The target was the DUF3263 domain-containing protein from Tessaracoccus sp. OH4464_COT-324, possibly a single domain of it.

Target sequence: MVGNGANDWGQLSAHDAAVLDFEDSWDRTSSPKDQAIMERFGCSSAAYYQRLNLLLDDPAALSYKPVLVKRLLRLRSQRQVARGSELLR

Starting antibody Fv, numbered sequentially along each chain: VH: EVQLLESGPGLVKPSQTLSLTCTVSGGSVSDGGYRWSWIRQHPGKGLEWIGYITSSGSTNYNPSLKSRVAMSVDTSKNQFSLTLSSVTAADTAVYYCARNKRTNKIFRIWGQGTLVTVSS VL: DIQMTQSPSSLSASVGDRVTIACRASQSISIFLNWYQQKPGKAPKLLIYADDVLESGVPSRFSGSGSGTDFTLTISSVRPEDFATYFCQQGFTTPVTFGQGTKVDIK

In silico complex, binder last:
Amino acid sequence: MVGNGANDWGQLSAHDAAVLDFEDSWDRTSSPKDQAIMERFGCSSAAYYQRLNLLLDDPAALSYKPVLVKRLLRLRSQRQVARGSELLR
Amino acid sequence: EVQLLESGPGLVKPSQTLSLTCTVSGGSVSDGGYRWSWIRQHPGKGLEWIGYITSSGSTNYNPSLKSRVAMSVDTSKNQFSLTLSSVTAADTAVYYCARNKRTNKIFRIWGQGTLVTVSS
Amino acid sequence: DIQMTQSPSSLSASVGDRVTIACRASQSISIFLNWYQQKPGKAPKLLIYADDVLESGVPSRFSGSGSGTDFTLTISSVRPEDFATYFCQQGFTTPVTFGQGTKVDIK
Repeated sequence: MVGNGANDWGQLSAHDAAVLDFEDSWDRTSSPKDQAIMERFGCSSAAYYQRLNLLLDDPAALSYKPVLVKRLLRLRSQRQVARGSELLR
Repeated sequence: EVQLLESGPGLVKPSQTLSLTCTVSGGSVSDGGYRWSWIRQHPGKGLEWIGYITSSGSTNYNPSLKSRVAMSVDTSKNQFSLTLSSVTAADTAVYYCARNKRTNKIFRIWGQGTLVTVSS
Repeated sequence: DIQMTQSPSSLSASVGDRVTIACRASQSISIFLNWYQQKPGKAPKLLIYADDVLESGVPSRFSGSGSGTDFTLTISSVRPEDFATYFCQQGFTTPVTFGQGTKVDIK
């Protein structure tokens, strides 16, 4: 509220933290990512990436996993030059 | 592509109220994912954030100006506006409107700016 | 309020020089530091956000570093189009605050 020494954004939900955790650890598996997303979250890949894309603009996500979020922000920036895209990998 | 354009009188007399409007094109002021800000720049000095308004009319003002500032949104004209009351020469500045996502404080989209001079 | 102090206020550089600009916050802002470039008569243009993430279309000669209270903008090899004024801005909390600016002039 006062602003000194405190941020003014909300906390990550458990679901959003799990999405970031999954994305951060993704390349550890040999299974197709679409299948792993459905098994872990019960949602389509499109829904998963839509939520992930919203998280990239959330300071709570950036605070939680700064290296991951910055890498994904840079990838999104590269793809914006080529085409408007929701996809992040 | 979203564009912002400031409009209003370039000259205001001391003690009067400064009124500015920002017209949004290529996007909608009704988009709840964004905050619509006013930022000013005094001659030869840095930038000062004035505050923001949201599509619902919620506002947040810089405490340094809060007693004199009001903002409004007009969805039918796709505009948001600033008033600053009881102006003095210290309020002479280039006034910018700007947009950021409601989740962060990164100003990617700026208007071209409009100079407001407070003088008799 | 979080005060942002830039140094130097101005500097002169030749094309090809490495330029560094410092920005200090009066209290920790974590990584939430943005950099803007402003040319005369123009609005500020975002260069870097989240300390060291380049905005789309910004040349790689621009880089940011730091965390907490001390931040640096670096131009590795200044080009003629880089002569401008640079501002830092904390995006950590309201009121949003900016540094006083650093003018980079041709030597």

All structures and binding effects described here were computed, and none was measured.

The first variant carried light D51→E in CDR-L2, where the aspartate had only grazed target K70. The modelled interaction got stronger. E51 formed a salt bridge with K70, probably because the extra methylene brought its carboxylate within reach. This variant became the parent.

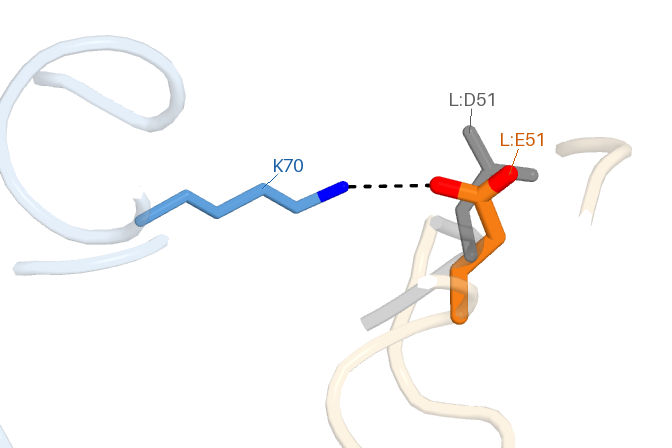
Light D51→E beside target K70, with the old side chain gray, the new one orange and target residues blue. In every panel, a dashed line is a polar contact in that particular model; only those that persist from model to model count as bonds in the text.

Light A50→W, D52→E and V53→W were tried together in CDR-L2. A50 had made a backbone hydrogen bond to target K70, D52 had formed salt bridges with K70 and R74, and V53 had rested against both. Computed binding fell sharply, and the complex could not be modelled reliably. The tryptophans may have been too bulky for a loop so close to the target helix. The parent was kept.

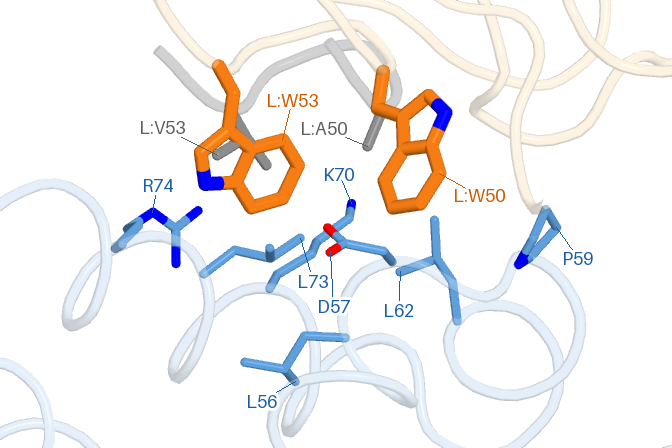
Light A50→W and V53→W among target L62, K70, L73 and R74.

Another variant combined light Y49→R, L54→F and E55→D. Framework residue Y49 had lain against target L73, while L54 and E55 only brushed S77. The result was a large predicted loss, with no dependable binding geometry. Arginine may have been repelled by this basic stretch of the target, though its effect was not isolated. None was retained.

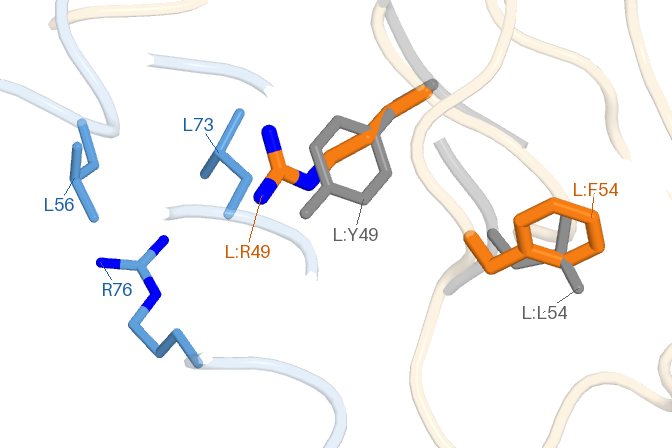
Light Y49→R and L54→F, laid onto the parent's pose, near target L56, L73 and R76.

Light F92→L changed a CDR-L3 ring that had packed against target A6, N7 and W9. The modelled interaction got much weaker. Leucine kept only the W9 contact, suggesting that in this parent the broader ring was needed to cover the target's N-terminal loop. F92 stayed.

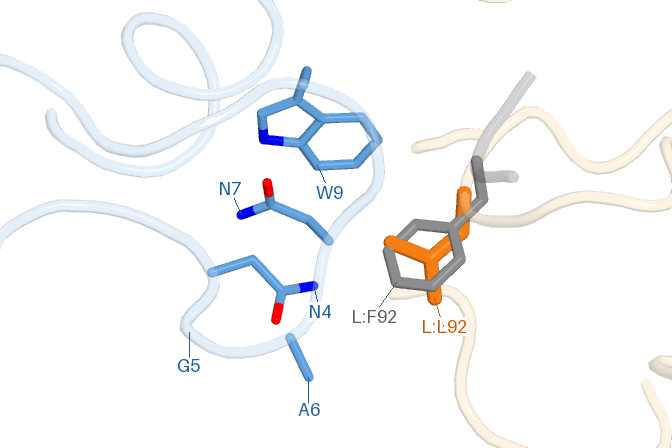
Light F92→L beside target A6, N7 and W9.

Light T94→I, also in CDR-L3, replaced a threonine that had hydrogen-bonded to target D8 through its backbone and side chain. Computed binding was essentially unchanged. Isoleucine hardly reached D8, and light S56 lost a backbone hydrogen bond to target S77, so these bonds apparently contributed little overall. The parent remained in place.

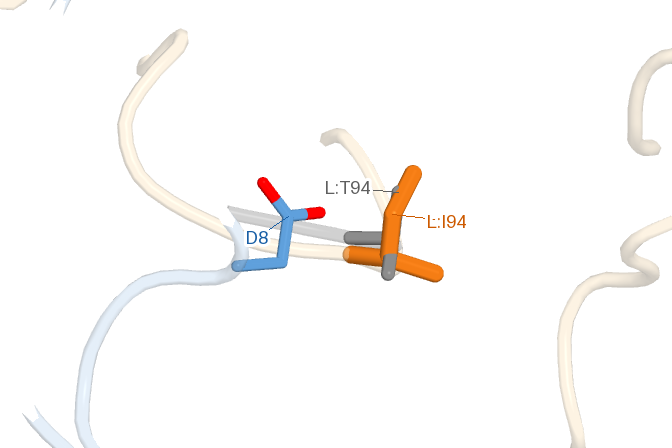
Light T94→I next to target D8.

Heavy K101→P and T103→G in CDR-H3 were combined with light E51→A. K101 had packed against target D57 and formed a salt bridge with it, T103 had hydrogen-bonded to the D57 backbone, and E51 had paired with K70. The predicted effect was strongly negative, leaving the binding mode uncertain. Removing charge pairs on both chains was a plausible cause, as was reshaping CDR-H3. The variant was dropped.

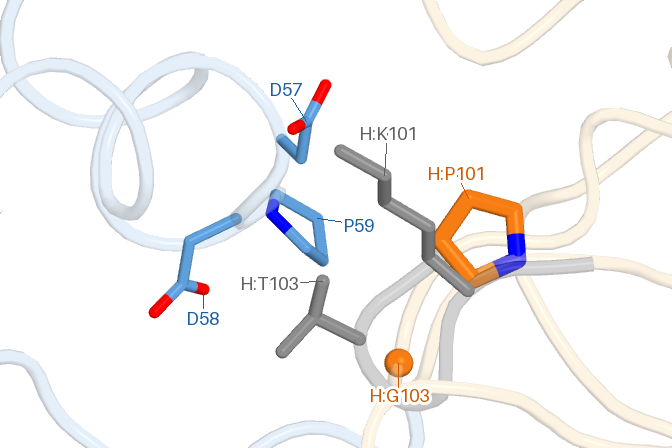
Heavy K101→P and T103→G, laid onto the parent's pose, near target D57, D58 and P59.

Heavy K105→H altered the CDR-H3 lysine that had formed a salt bridge with target D8. Computed binding went down. Histidine offered D8 only a hydrogen bond, and light T94 lost its side-chain bond to the same residue. A mostly neutral ring was probably a poorer partner for the carboxylate than a full positive charge, and K105 was kept.

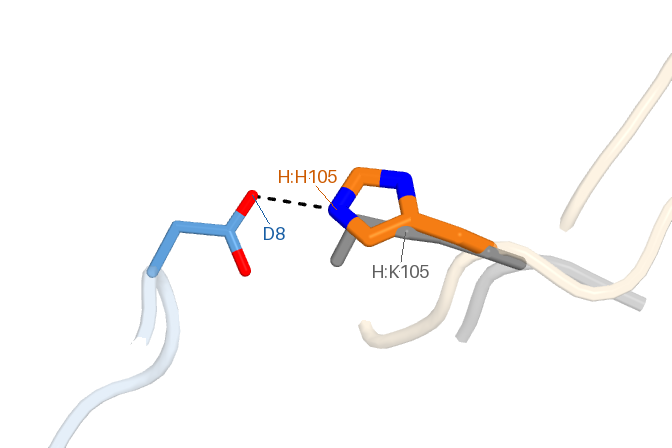
Heavy K105→H beside target D8.

Next came heavy G32→S with light S56→T and T94→I. G32, in CDR-H1, had no persistent target contact; S56, in CDR-L2, had hydrogen-bonded to target S77 and Q80, and T94 to D8. Together they gave a predicted gain. T56 bonded to S77 and Q80, S32 made no lasting contact, and I94 just skimmed D8. The contacts did not explain the improvement, though T94→I had been neutral alone, hinting at a role for the other mutations. All three entered the parent.

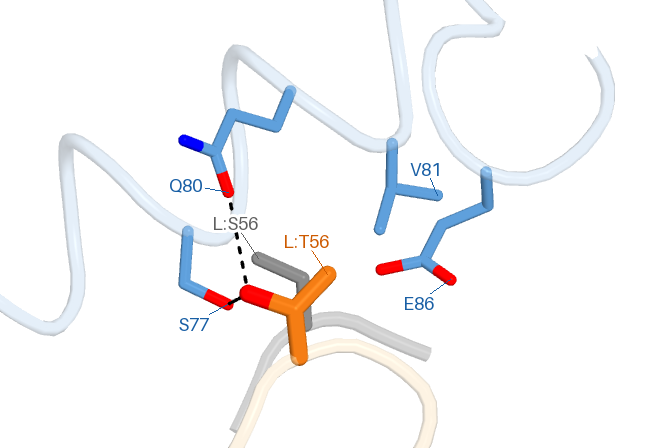
Light S56→T near target S77, Q80 and V81.

Light F32→L, Y49→E and T56→A were then combined. F32, in CDR-L1, had packed against target W9, P59 and L62, Y49 against L73, and T56 had bonded to S77 and Q80. The modelled interaction held about steady. L32 kept W9 and P59 but lost L62, E49 and A56 made only glancing contacts, and light T93 gained a hydrogen bond to the target A6 backbone. Either the lost contacts mattered little or the new bond offset them. The parent did not change.

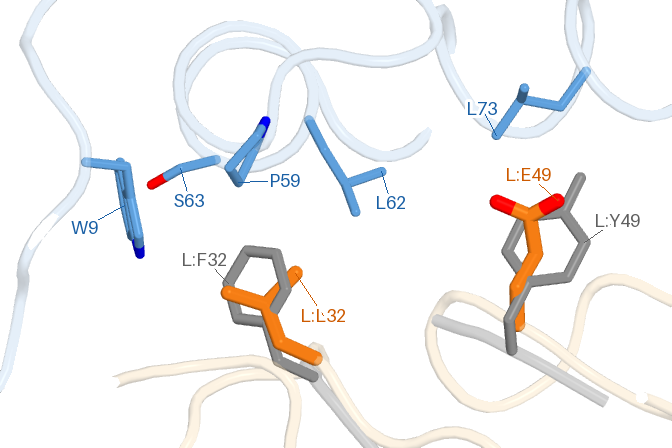
Light F32→L and Y49→E with target W9, P59, L62 and L73.

Light T56→S and I94→T restored starting residues, alongside light F92→L. T56 had bonded to target S77 and Q80, I94 had been marginal to D8, and F92 had covered A6, N7 and W9. A large predicted loss followed. L92 touched N7 and W9 but not A6, and neither restored residue recovered its hydrogen bonds, although light T93 bonded to the A6 backbone. Given its earlier effect alone, F92→L was the likeliest cause. The variant was set aside.

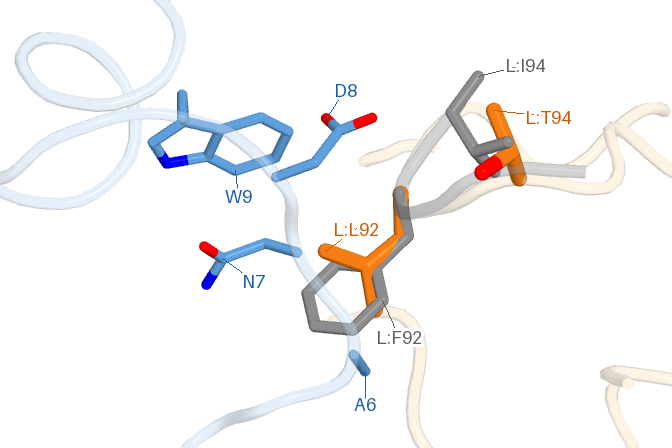
Light F92→L and I94→T beside target A6, N7, D8 and W9.

Light F32→Y, G91→V and F92→Y all lay around target W9. F32 had also contacted P59 and L62, and F92 had contacted A6 and N7, whereas G91 scarcely met W9. Computed binding dropped steeply, and no trustworthy complex emerged. The added hydroxyls and the valine may have crowded the space around W9. None was carried forward.

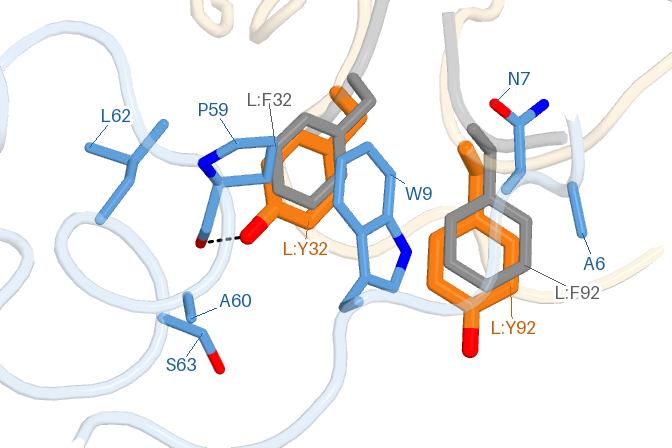
Light F32→Y and F92→Y around target N7, W9, P59 and L62.

Heavy T103→P was combined with light I31→Q and F92→L. T103 had bonded to the target D57 backbone, I31 in CDR-L1 had leaned on L62, and F92 had covered A6, N7 and W9. The predicted effect was positive. P103 packed against W9 and P59, Q31 kept L62 while hydrogen-bonding to K70, and L92 contacted G3 and W9. Elsewhere, heavy R35 gained a salt bridge with target D8, heavy N104 met P59, and light T93 met A6. Proline's packing on W9 may have made the ring at light 92 unnecessary, but no mutation could be credited alone. This became the parent.

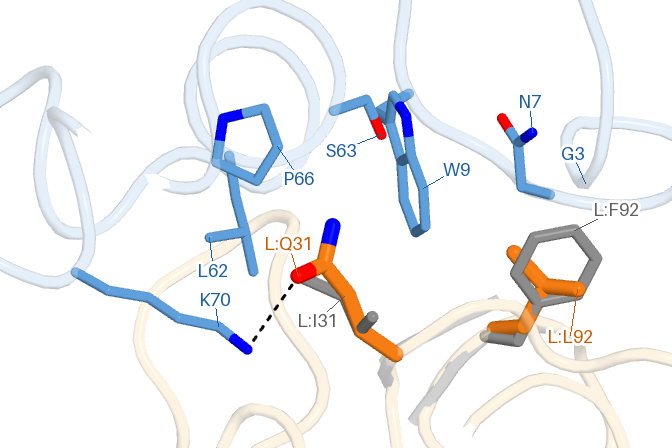
Light F92→L and I31→Q with target G3, W9, L62 and K70.

Heavy N104→F and K105→F were tried with light V53→Y. N104 had bonded to the target D57 backbone and touched P59, K105 had paired with D8, and V53 had rested on K70 and R74. The modelled interaction became far weaker, with no well-defined placement of the antibody. Aromatic bulk probably suited these charged surroundings poorly, and phenylalanine could not replace the salt bridge to D8. The parent stood.

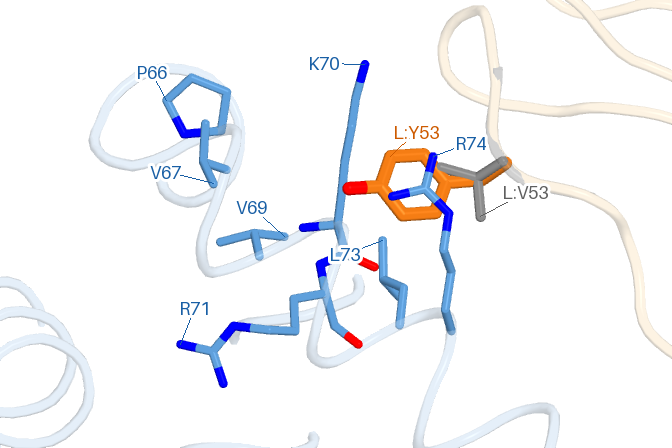
Light V53→Y, laid onto the parent's pose, near target K70, L73 and R74.

Heavy P103→R came with light Q31→F and D52→W. P103 had packed against target W9 and P59, Q31 had contacted L62 and K70, and D52 had paired with K70 and R74. Computed binding went far down, and the predicted arrangement was unreliable. Losing the acidic partner of K70 and R74 could account for this, as could any of the larger side chains. The mutations were discarded.

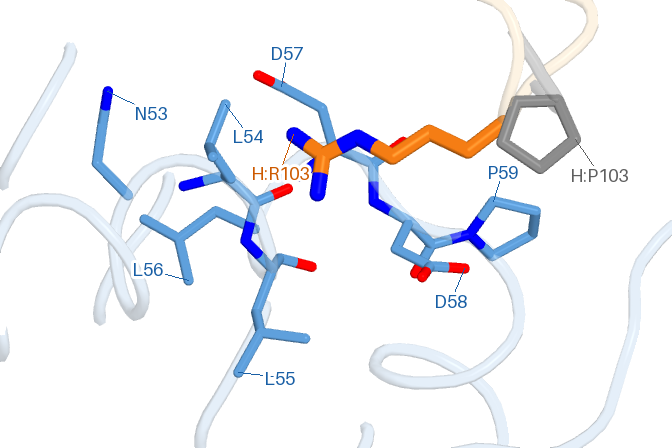
Heavy P103→R, laid onto the parent's pose, near target D57, D58 and P59.

Light L92→G removed the side chain that had contacted target G3 and W9. The predicted effect was about neutral. Glycine made only faint contact with N7 and W9, suggesting that this position mattered much less in the current parent, perhaps because heavy P103 now helped hold W9. L92 was retained.

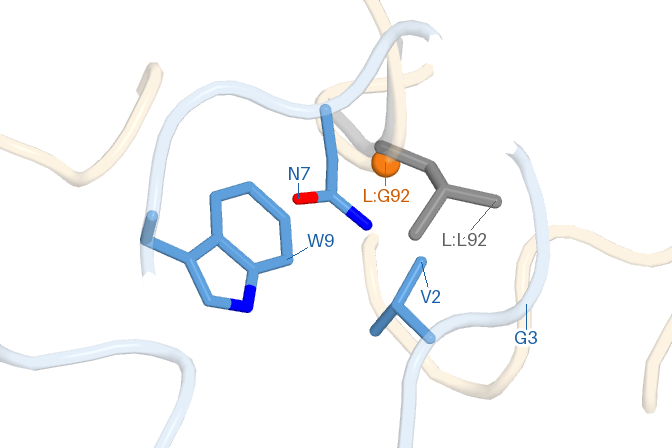
Light L92→G near target G3, N7 and W9.

Heavy K105→R was combined with light F32→L and D52→S. K105 had paired with target D8, F32 had packed against W9, P59 and L62, and D52 had paired with K70 and R74. The predicted loss was large. R105 kept the D8 salt bridge and reached W9, but L32 lost L62, S52 made only a hydrogen bond to R74, and light A50 lost its bond to K70. New contacts from heavy Y52 to D8, heavy P103 to D58 and light V53 to L73 did not compensate. Since F32→L had appeared in a neutral variant, the missing charge at light 52 was the leading suspect. The parent was kept.

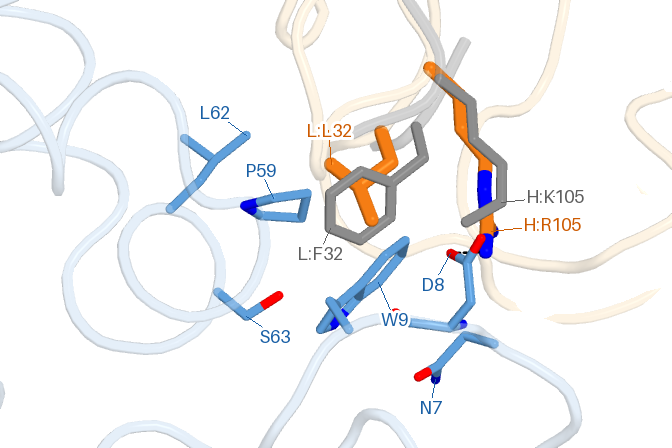
Light F32→L and heavy K105→R with target D8, W9, P59 and L62.

Heavy N104→H was tried with light Q31→D and L92→Y. N104 had contacted the target D57 backbone and P59, Q31 had contacted L62 and K70, and L92 had touched G3 and W9. The modelled interaction weakened greatly. H104 packed against D57 and P59 without the hydrogen bond, D31 formed a salt bridge with K70 but left L62, and Y92 kept only W9. Light D52 also lost its backbone bond to R74, and light T93 its contact with A6. These scattered losses apparently outweighed the new charge pair, and the variant was not kept.

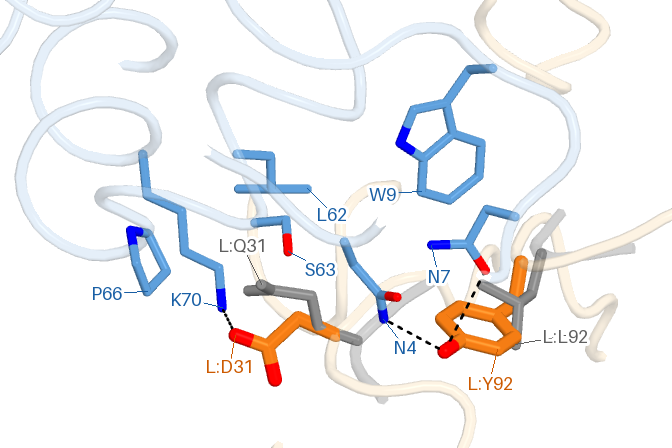
Light L92→Y and Q31→D with target W9, L62 and K70.

The best design overall was the parent established by heavy T103→P with light I31→Q and F92→L. It also carried heavy G32→S and light D51→E, S56→T and T94→I. Its computed binding was far stronger than that of the starting antibody, and its interface was predicted with confidence.

Final sequence: VH: EVQLLESGPGLVKPSQTLSLTCTVSGGSVSDSGYRWSWIRQHPGKGLEWIGYITSSGSTNYNPSLKSRVAMSVDTSKNQFSLTLSSVTAADTAVYYCARNKRPNKIFRIWGQGTLVTVSS VL: DIQMTQSPSSLSASVGDRVTIACRASQSISQFLNWYQQKPGKAPKLLIYAEDVLETGVPSRFSGSGSGTDFTLTISSVRPEDFATYFCQQGLTIPVTFGQGTKVDIK

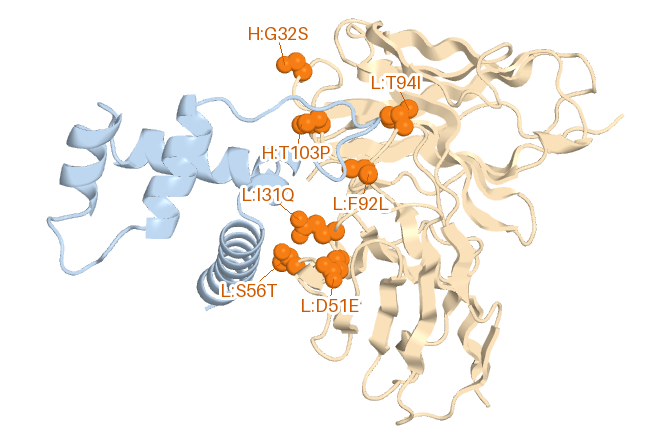
The whole final complex, with the target pale blue, the binder pale orange and side chains that differ from the start as orange spheres.

The predictions favored charge complementarity on both chains. Target K70 and R74 were best met by acidic light E51 and D52, with compact A50 and V53 alongside and Q31 spanning K70 and L62. Target D8 and D57 were met by basic heavy R35, K105 and K101, while heavy N104 bonded to the D57 backbone. The clearest evidence came from single mutations, which favored glutamate over aspartate at light 51 and lysine over histidine at heavy 105.

Between these charged sites, the models favored nonpolar packing on target W9, P59 and L62, supplied by light F32 and heavy P103. Light 92 did better as phenylalanine than leucine in an early parent, but tolerated even glycine once heavy P103 and light Q31 were present. Light 49, 56 and 94 appeared more forgiving. Judging largely from combined mutations, the changes to avoid were removing the charged anchors, putting large aromatics into light 50 to 53 or heavy 104 and 105, and crowding target W9.